The target is a DUF4258 domain-containing protein.

Target sequence: MDIDEVLKCLSNTTKENFKKTEHFEIRMGLRKDNLPTEEGLFEILTKNKPVGILKQKDDKFKVYYEFDEEHDIVVVISIKSVEPLQINLITIFPQDIEKGGRNNES

Starting binder sequence: SKLRKLLAYIRNGKYIYAIDFLEQQDKDFLSENFSPKFISLFRKYKATGSREVLEELIKKLEKFGEYLEFEMEAEED

In silico complex, binder last:
Amino acid sequence: MDIDEVLKCLSNTTKENFKKTEHFEIRMGLRKDNLPTEEGLFEILTKNKPVGILKQKDDKFKVYYEFDEEHDIVVVISIKSVEPLQINLITIFPQDIEKGGRNNES
Amino acid sequence: SKLRKLLAYIRNGKYIYAIDFLEQQDKDFLSENFSPKFISLFRKYKATGSREVLEELIKKLEKFGEYLEFEMEAEED
Repeated sequence: MDIDEVLKCLSNTTKENFKKTEHFEIRMGLRKDNLPTEEGLFEILTKNKPVGILKQKDDKFKVYYEFDEEHDIVVVISIKSVEPLQINLITIFPQDIEKGGRNNES
Repeated sequence: SKLRKLLAYIRNGKYIYAIDFLEQQDKDFLSENFSPKFISLFRKYKATGSREVLEELIKKLEKFGEYLEFEMEAEED
């Protein structure tokens, strides 16, 4: 899948399209003080446009969302299937906007 | 780092070394990286030496290594 196809998938989601991996749940809990709540995360995932997206190997995608004035959140996803749309949430971490990355298109 | 050493063991198929490495780590390292279910299986293996528990641990270590590698790649950009 290319980035444009992933962005289209992400623009048409509900909460039920996402499946949290065990790794994601651990990292979400570990980093909770610097991340939105789970409900806030799904609002972001289903309502907000990514501010950046990079393709990783094996059909994984690093997706950047605005969180606050100083930080993005980064979500690593994989598309498990398209019909029905199923997206695995692999991990999540906050990232300083000044560190960059969101403007890289590699 | 501890996570890179652990990943190297997993990627090279050195699962017993990975398990022995985990035994040397404190509770915070284990809880930060592994679910309560994994930790329970890990303790069961160390207590019993069960081959069936070991096989399940290896499967979980392989999945952990896959996801950790993607996470580290994402964090390093």

All structures and binding outcomes here are computed predictions, and none has been measured in an experiment.

## Variant 1: S35K/L68Q

Q: What does S35K/L68Q do to the starting binder?

A: Computed binding goes down sharply. Ser35, in a binder loop, hydrogen-bonds to the target's Glu22, while Leu68, in binder helix 5, only grazes the target's His23 and Arg27. Lysine might seem a natural partner for glutamate, but the variant cannot be placed reliably on the target, and either mutation could be responsible. The starting design remains the running best.

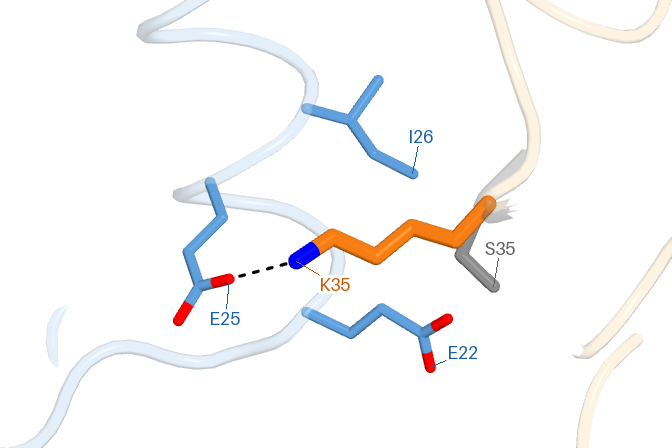
S35K beside Glu22, Glu25 and Ile26, with the old side chain gray, the new one orange and target residues blue, as in all the close-ups. In every panel, a dashed line is a polar contact in that particular model; some don't hold up in repeat predictions, and the text doesn't count them.

## Variant 2: F70N

Q: How does the binder fare with F70N, in helix 5?

A: There is a large drop in computed binding. Phe70 lies against the target's Lys57, Asp58 and Lys60, and with asparagine the binder's position becomes uncertain. Lysines have long hydrocarbon stems, which probably suit a nonpolar neighbor better than a polar amide. Phe70 stays for now.

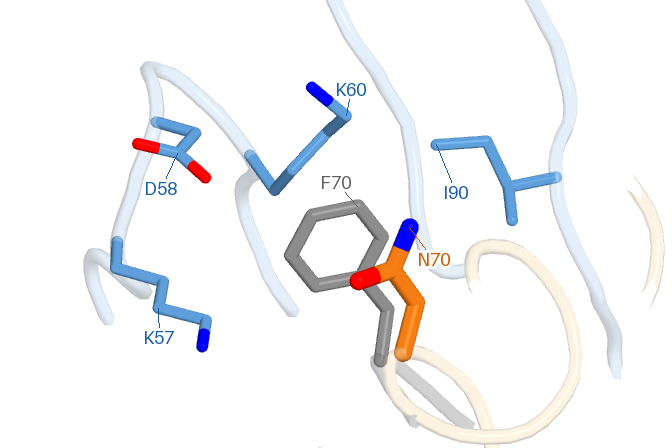
F70N, laid onto the earlier design's pose, near the target's Lys57, Asp58, Lys60 and Ile90.

## Variant 3: Y67D

Q: What happens when Y67D replaces a ring in helix 5 with a short acid?

A: Computed binding goes up by a wide margin. Tyr67 touched the target's Thr21, His23 and Ile90, and Asp67 keeps the last two. Binder Phe70 leaves the target's Asp58 and meets Gln56, hydrogen-bonding to it through the backbone, while binder Glu75 gains a backbone hydrogen bond to the target's Lys99. The smaller residue may let the helix settle more favorably. This becomes the running best.

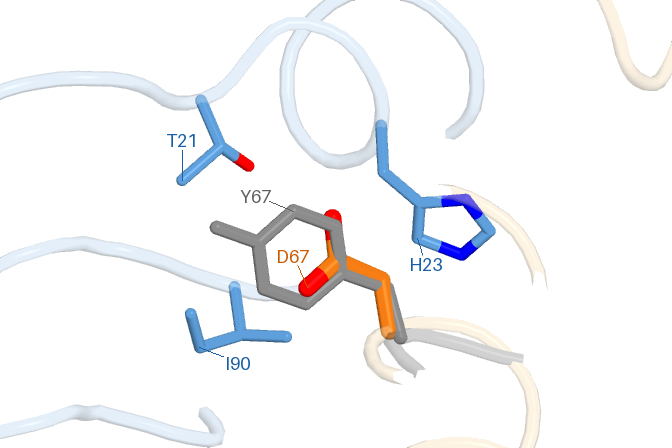
Y67D with the target's Thr21, His23 and Ile90.

## Variant 4: L68A

Q: With Asp67 in place, what is the effect of L68A?

A: Computed binding goes down steeply. Alanine brushes the target's His23 and Arg27 just as leucine did, but the new backbone hydrogen bonds from binder Phe70 and Glu75 to the target's Gln56 and Lys99 vanish. In this version of the binder, Leu68 may help position helix 5. It is retained.

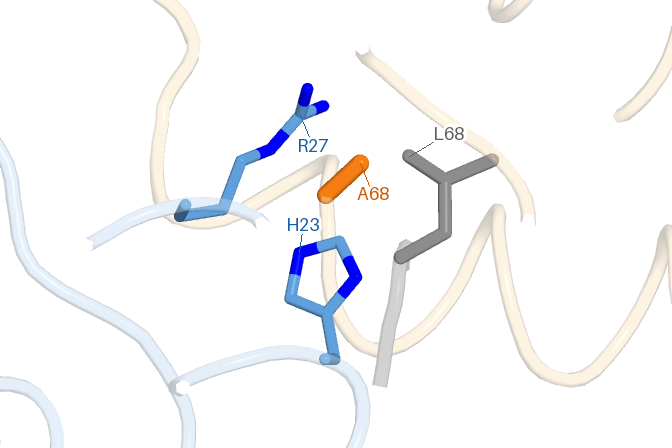
L68A beside the target's His23 and Arg27.

## Variant 5: E75Q

Q: What follows when E75Q removes a charge near the end of helix 5?

A: Computed binding holds about level. Gln75 still rests against the target's Phe93, but gives up the salt bridge to Arg31 and the backbone hydrogen bond to Lys99. Those two links therefore seem dispensable. The running best is unchanged.

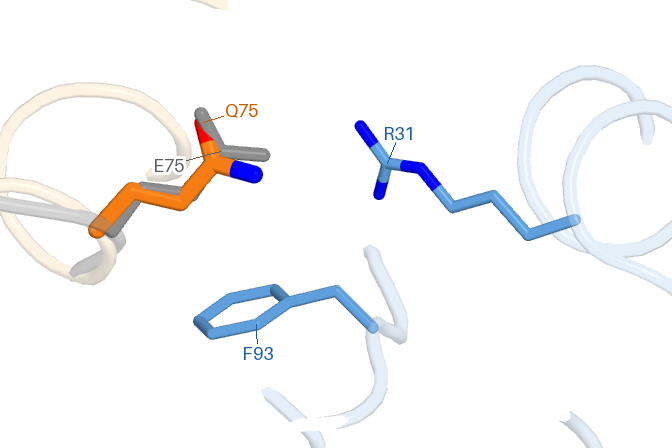
E75Q with the target's Arg31 and Phe93.

## Variant 6: E71L/D77E

Q: How does the pair E71L/D77E perform?

A: Computed binding goes down heavily. Glu71, in helix 5, hydrogen-bonds to the target's His23 and Thr91 and forms salt bridges with Arg27 and Arg31. Leucine can do neither, and the variant has no dependable placement. Asp77, at the binder's tip, only skims the target's Lys62 and Lys99, so E71L is the likelier cause, though it is not tested alone. Both are discarded.

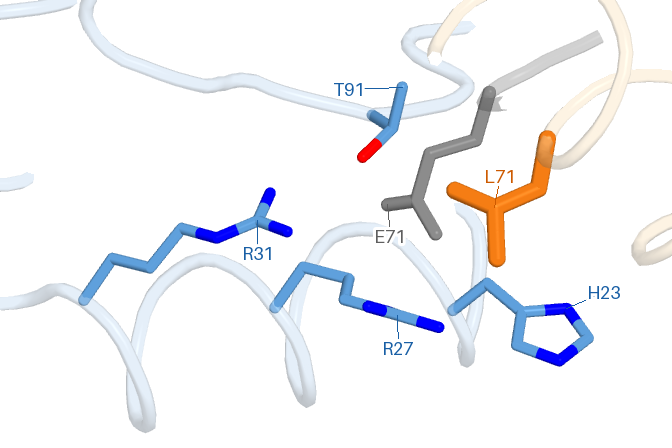
E71L among the target's His23, Arg27, Arg31 and Thr91.

## Variant 7: L7V/I58A

Q: What comes of shrinking two hydrophobic side chains with L7V/I58A?

A: Computed binding goes down. Neither position 7, in binder helix 1, nor position 58, in helix 5, has lasting contact with the target before or after. Looser packing within the binder is possible, but the contacts offer no explanation. The running best stands.

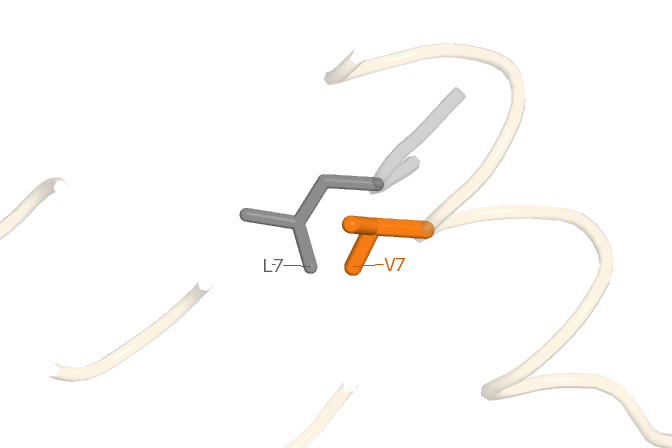
L7V, with no target residue close enough to draw.

## Variant 8: K37R/F70A/E75M

Q: What does the combination K37R/F70A/E75M bring?

A: Computed binding goes up substantially. Position 37, in binder helix 4, stays clear of the target. Ala70 keeps the backbone hydrogen bond to the target's Gln56 and the contact with Lys60, but no longer lies against Gln56 and Lys57. Binder Glu73 now does, and also hydrogen-bonds to the Lys57 backbone. Met75 loses the links to the target's Arg31 and Lys99 while staying against Phe93.

Removing the ring may make room for Glu73, and methionine plausibly suits an aromatic partner, but the credit cannot be divided. All three mutations enter the running best.

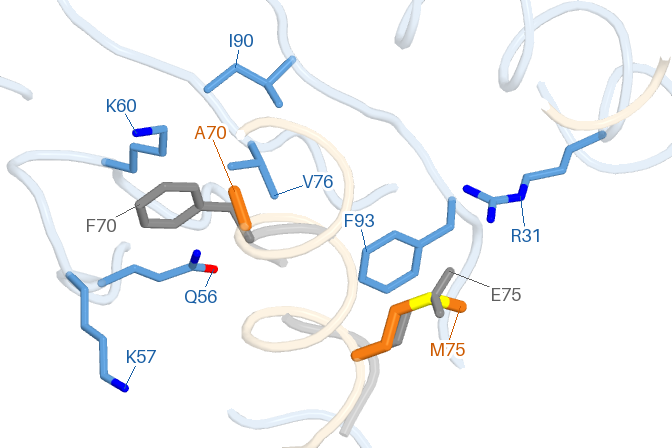
F70A and E75M with target residues including Arg31, Gln56, Lys57, Lys60 and Phe93.

## Variant 9: F38L

Q: How does the new running best respond to F38L, in helix 4?

A: Computed binding goes down. Neither residue at position 38 steadily touches the target, and the loss comes despite a new salt bridge between binder Lys60 and target Glu22. The contacts do not account for it, though leucine may support the binder's fold less well. Phe38 is kept.

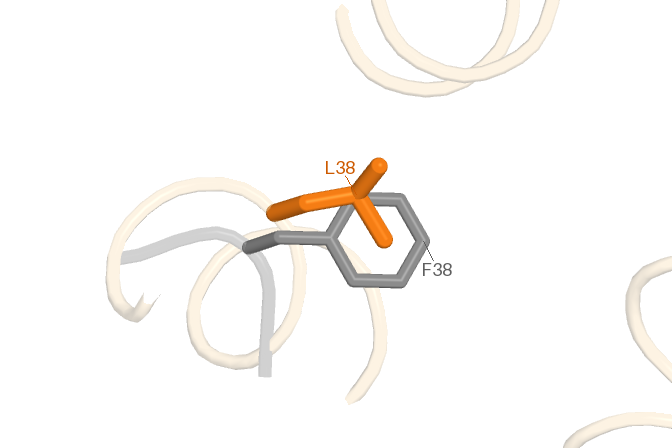
F38L, with no target residue within drawing range.

## Variant 10: L68A

Q: What does L68A do now that the binder carries Arg37, Ala70 and Met75?

A: This time computed binding is essentially unchanged. Ala68 still grazes the target's His23 and loses only a faint contact with Arg27. The same mutation was costly in variant 4, so the reworked binder apparently depends less on Leu68: a mutation's effect can hinge on the rest of the sequence. Without a gain, it is not adopted.

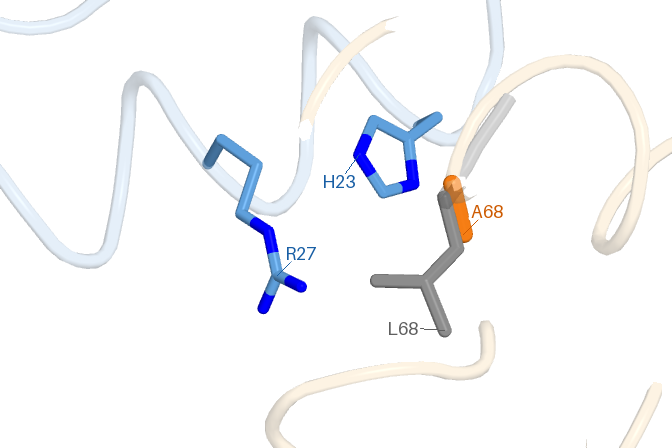
L68A near the target's His23 and Arg27.

## Variant 11: I10V

Q: What is the result of I10V, in helix 1?

A: Computed binding stays about the same. Neither isoleucine nor valine makes steady contact with the target here, and the binder seems to tolerate one less carbon. The running best keeps Ile10.

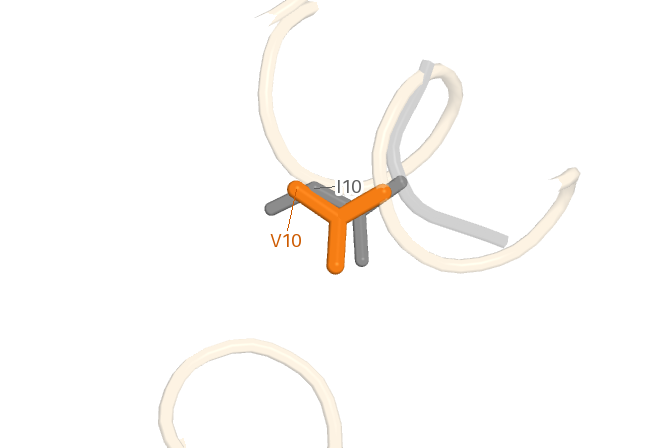
I10V, with no target residue near enough to show.

## Variant 12: L68A/D77Q

Q: Where does L68A/D77Q leave the binder?

A: Computed binding hardly moves. Ala68 again just brushes the target's His23. Whereas Asp77 skimmed the target's Lys62, Gln95 and Lys99, Gln77 lies against Leu54 and hydrogen-bonds to Gln56. Binder Glu66 also meets target Lys60, and binder Met75 gains a backbone hydrogen bond to target Lys99. Extra contacts evidently need not improve the prediction, and the pair is set aside.

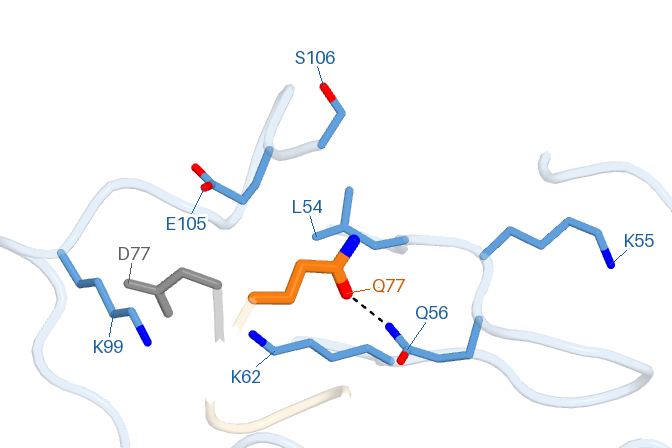
D77Q with target residues including Leu54, Gln56, Lys62 and Lys99.

## Variant 13: S31R/F38L

Q: What happens when F38L is paired with a helix 3 mutation, as S31R/F38L?

A: Computed binding goes down. Arg31 of the binder only grazes the target's Ile26, as serine did. Leu38 remains off the interface, and binder Lys60 again pairs with target Glu22. The result resembles F38L alone, suggesting that the arginine offers no rescue. Neither is carried forward.

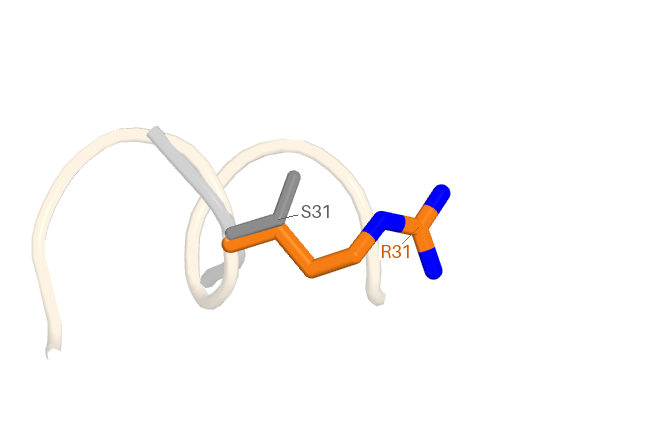
S31R, with no target residue close enough to draw.

## Variant 14: D67Y/E71L

Q: How does D67Y/E71L fare, restoring the original tyrosine alongside a leucine?

A: Computed binding goes down greatly, and the binder's placement becomes unreliable. The mutations replace Asp67, which touched the target's His23 and Ile90, and remove the acid that linked position 71 to His23, Thr91, Arg27 and Arg31. Both probably hurt, given variants 3 and 6, but their shares are unknown. Both acids stay.

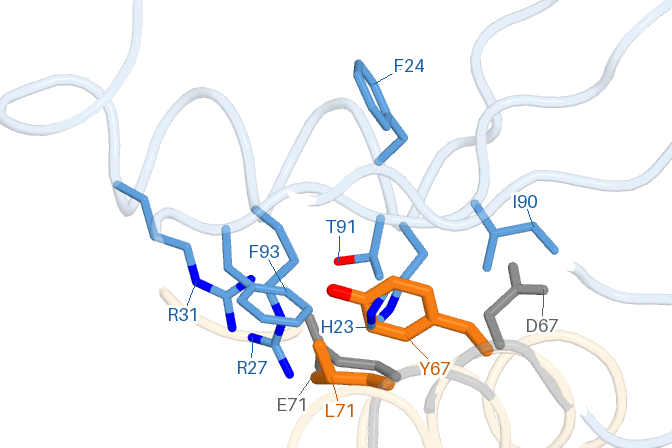
D67Y and E71L, laid onto the earlier design's pose, with target residues including His23, Arg27, Arg31, Ile90 and Thr91.

## Variant 15: S31R/F38L/L54R

Q: What does a further arginine do in S31R/F38L/L54R?

A: Again computed binding goes down. None of these binder positions, including 54 in helix 5, now steadily touches the target, and the salt bridge from binder Lys60 to target Glu22 returns. F38L is the common thread with variants 9 and 13 and may be enough to explain the decline. The running best is unchanged.

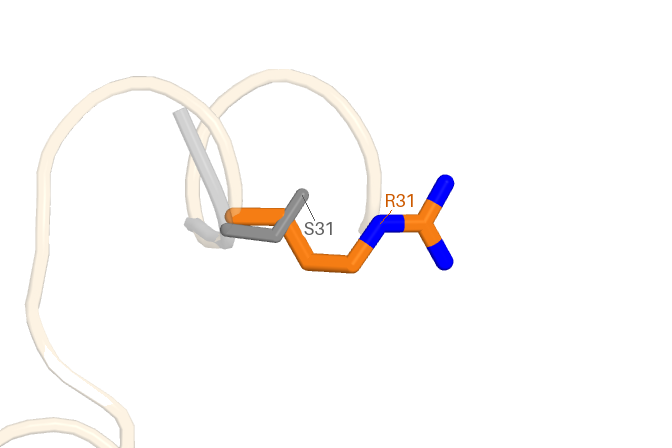
S31R, with no target residue in drawing range.

## Variant 16: K14E/D77Q

Q: What is the outcome of K14E/D77Q?

A: Computed binding goes up. Position 14, in a binder loop, stays away from the target, while Gln77 trades aspartate's glancing contacts for one with the target's Leu54. Binder Glu69 also comes near the target's Asp58, a like-charge pairing unlikely to help. A neutral amide may suit leucine better than an acid does, but D77Q brought no gain alongside L68A, so neither mutation can take sole credit. Both join the running best.

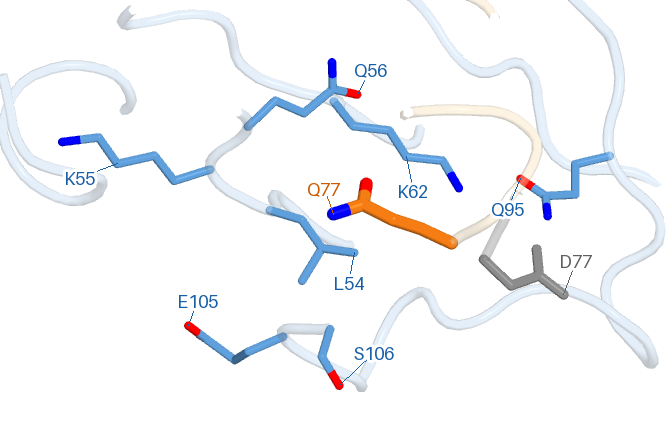
D77Q with target residues including Leu54, Gln56, Lys62 and Gln95.

## Variant 17: E71T

Q: What happens when E71T puts a short, neutral, polar residue at position 71?

A: A large fall in computed binding follows. Threonine keeps the hydrogen bonds to the target's His23 and Thr91 but loses the salt bridges to Arg27 and Arg31. Binder Glu32 and Asn33 also lose their hydrogen bonds to Arg27, and Glu32 leaves the target's Leu30. Glutamate's charge and reach probably hold Arg27 where helix 3 can engage it, which hydrogen bonding alone does not achieve. Glu71 remains.

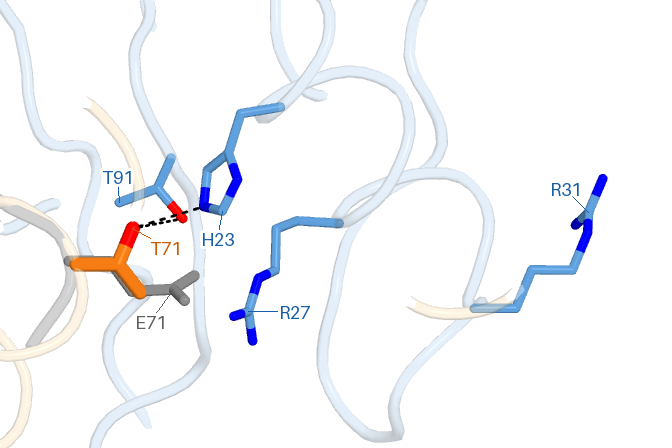
E71T with the target's His23, Arg27, Arg31 and Thr91.

## Variant 18: F38M

Q: How does methionine serve at position 38, in F38M?

A: Computed binding is about even with the running best. Like phenylalanine, methionine has no steady contact with the target. Its long, flexible chain may fill the ring's space better than branched leucine, although the contacts cannot confirm this. Phe38 is retained.

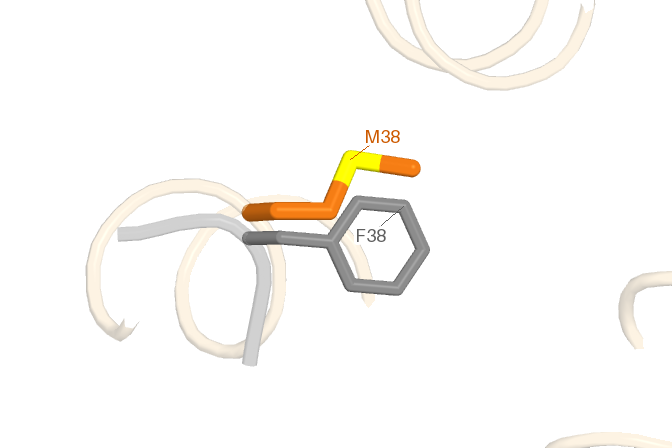
F38M, with no target residue near enough to show.

## Variant 19: A70Y/A74Y/M75W

Q: What do the aromatic residues of A70Y/A74Y/M75W do to helix 5?

A: Computed binding goes down markedly, and no trustworthy placement emerges. Ala70 and Ala74 sit close enough to the target for backbone hydrogen bonds, both to Gln56 and Ala74 also to Lys62, while Ala74 and Met75 lie against Phe93. The added bulk probably obstructs this close approach. Position 70 has accommodated phenylalanine before, so crowding at 74 or 75 is plausible, but no mutation is isolated. None is kept.

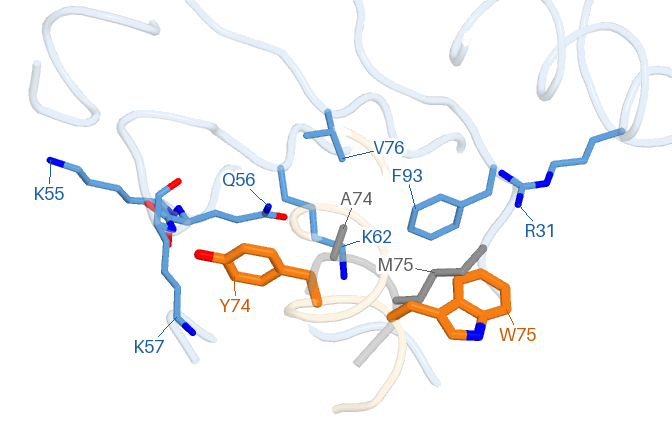
A74Y and M75W, laid onto the earlier design's pose, with target residues including Gln56, Lys62, Val76 and Phe93.

## What the predictions favor

The best design overall is variant 16, which carries K14E/K37R/Y67D/F70A/E75M/D77Q. Its computed binding is far above that of the start, and its interface is predicted with confidence.

Final binder sequence: SKLRKLLAYIRNGEYIYAIDFLEQQDKDFLSENFSPRFISLFRKYKATGSREVLEELIKKLEKFGEDLEAEMEAMEQ

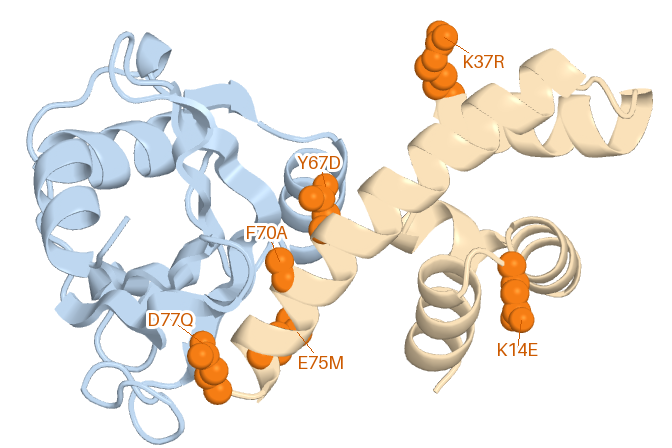
The final complex, with the target pale blue, the binder pale orange and the side chains that differ from the start as orange spheres.

The predictions favor an interface carried by binder helix 5 and centered on Glu71, a long acid that reaches the target's Arg27 and Arg31 as well as His23 and Thr91. Binder Glu32 and Asn33 add hydrogen bonds to Arg27, and Ser35 adds one to the target's Glu22.

Along helix 5, they favor aspartate over tyrosine at 67, beside the target's His23 and Ile90. The best design has small alanines at 70 and 74, close to the target's Gln56, Lys60 and Lys62, with Glu73 against Gln56 and Lys57. Position 75 needs no charge, and methionine suits its place on the target's Phe93, while Gln77 meets the target's Leu54. The support for Ala70, Met75 and Gln77 comes only from combined mutations.

The predictions argue against leucine or threonine at 71, asparagine at 70, aromatics at 70, 74 and 75 together, and the S35K/L68Q pair. Away from the interface, they favor phenylalanine or methionine over leucine at 38, and leaving Leu7 and Ile58 at full size.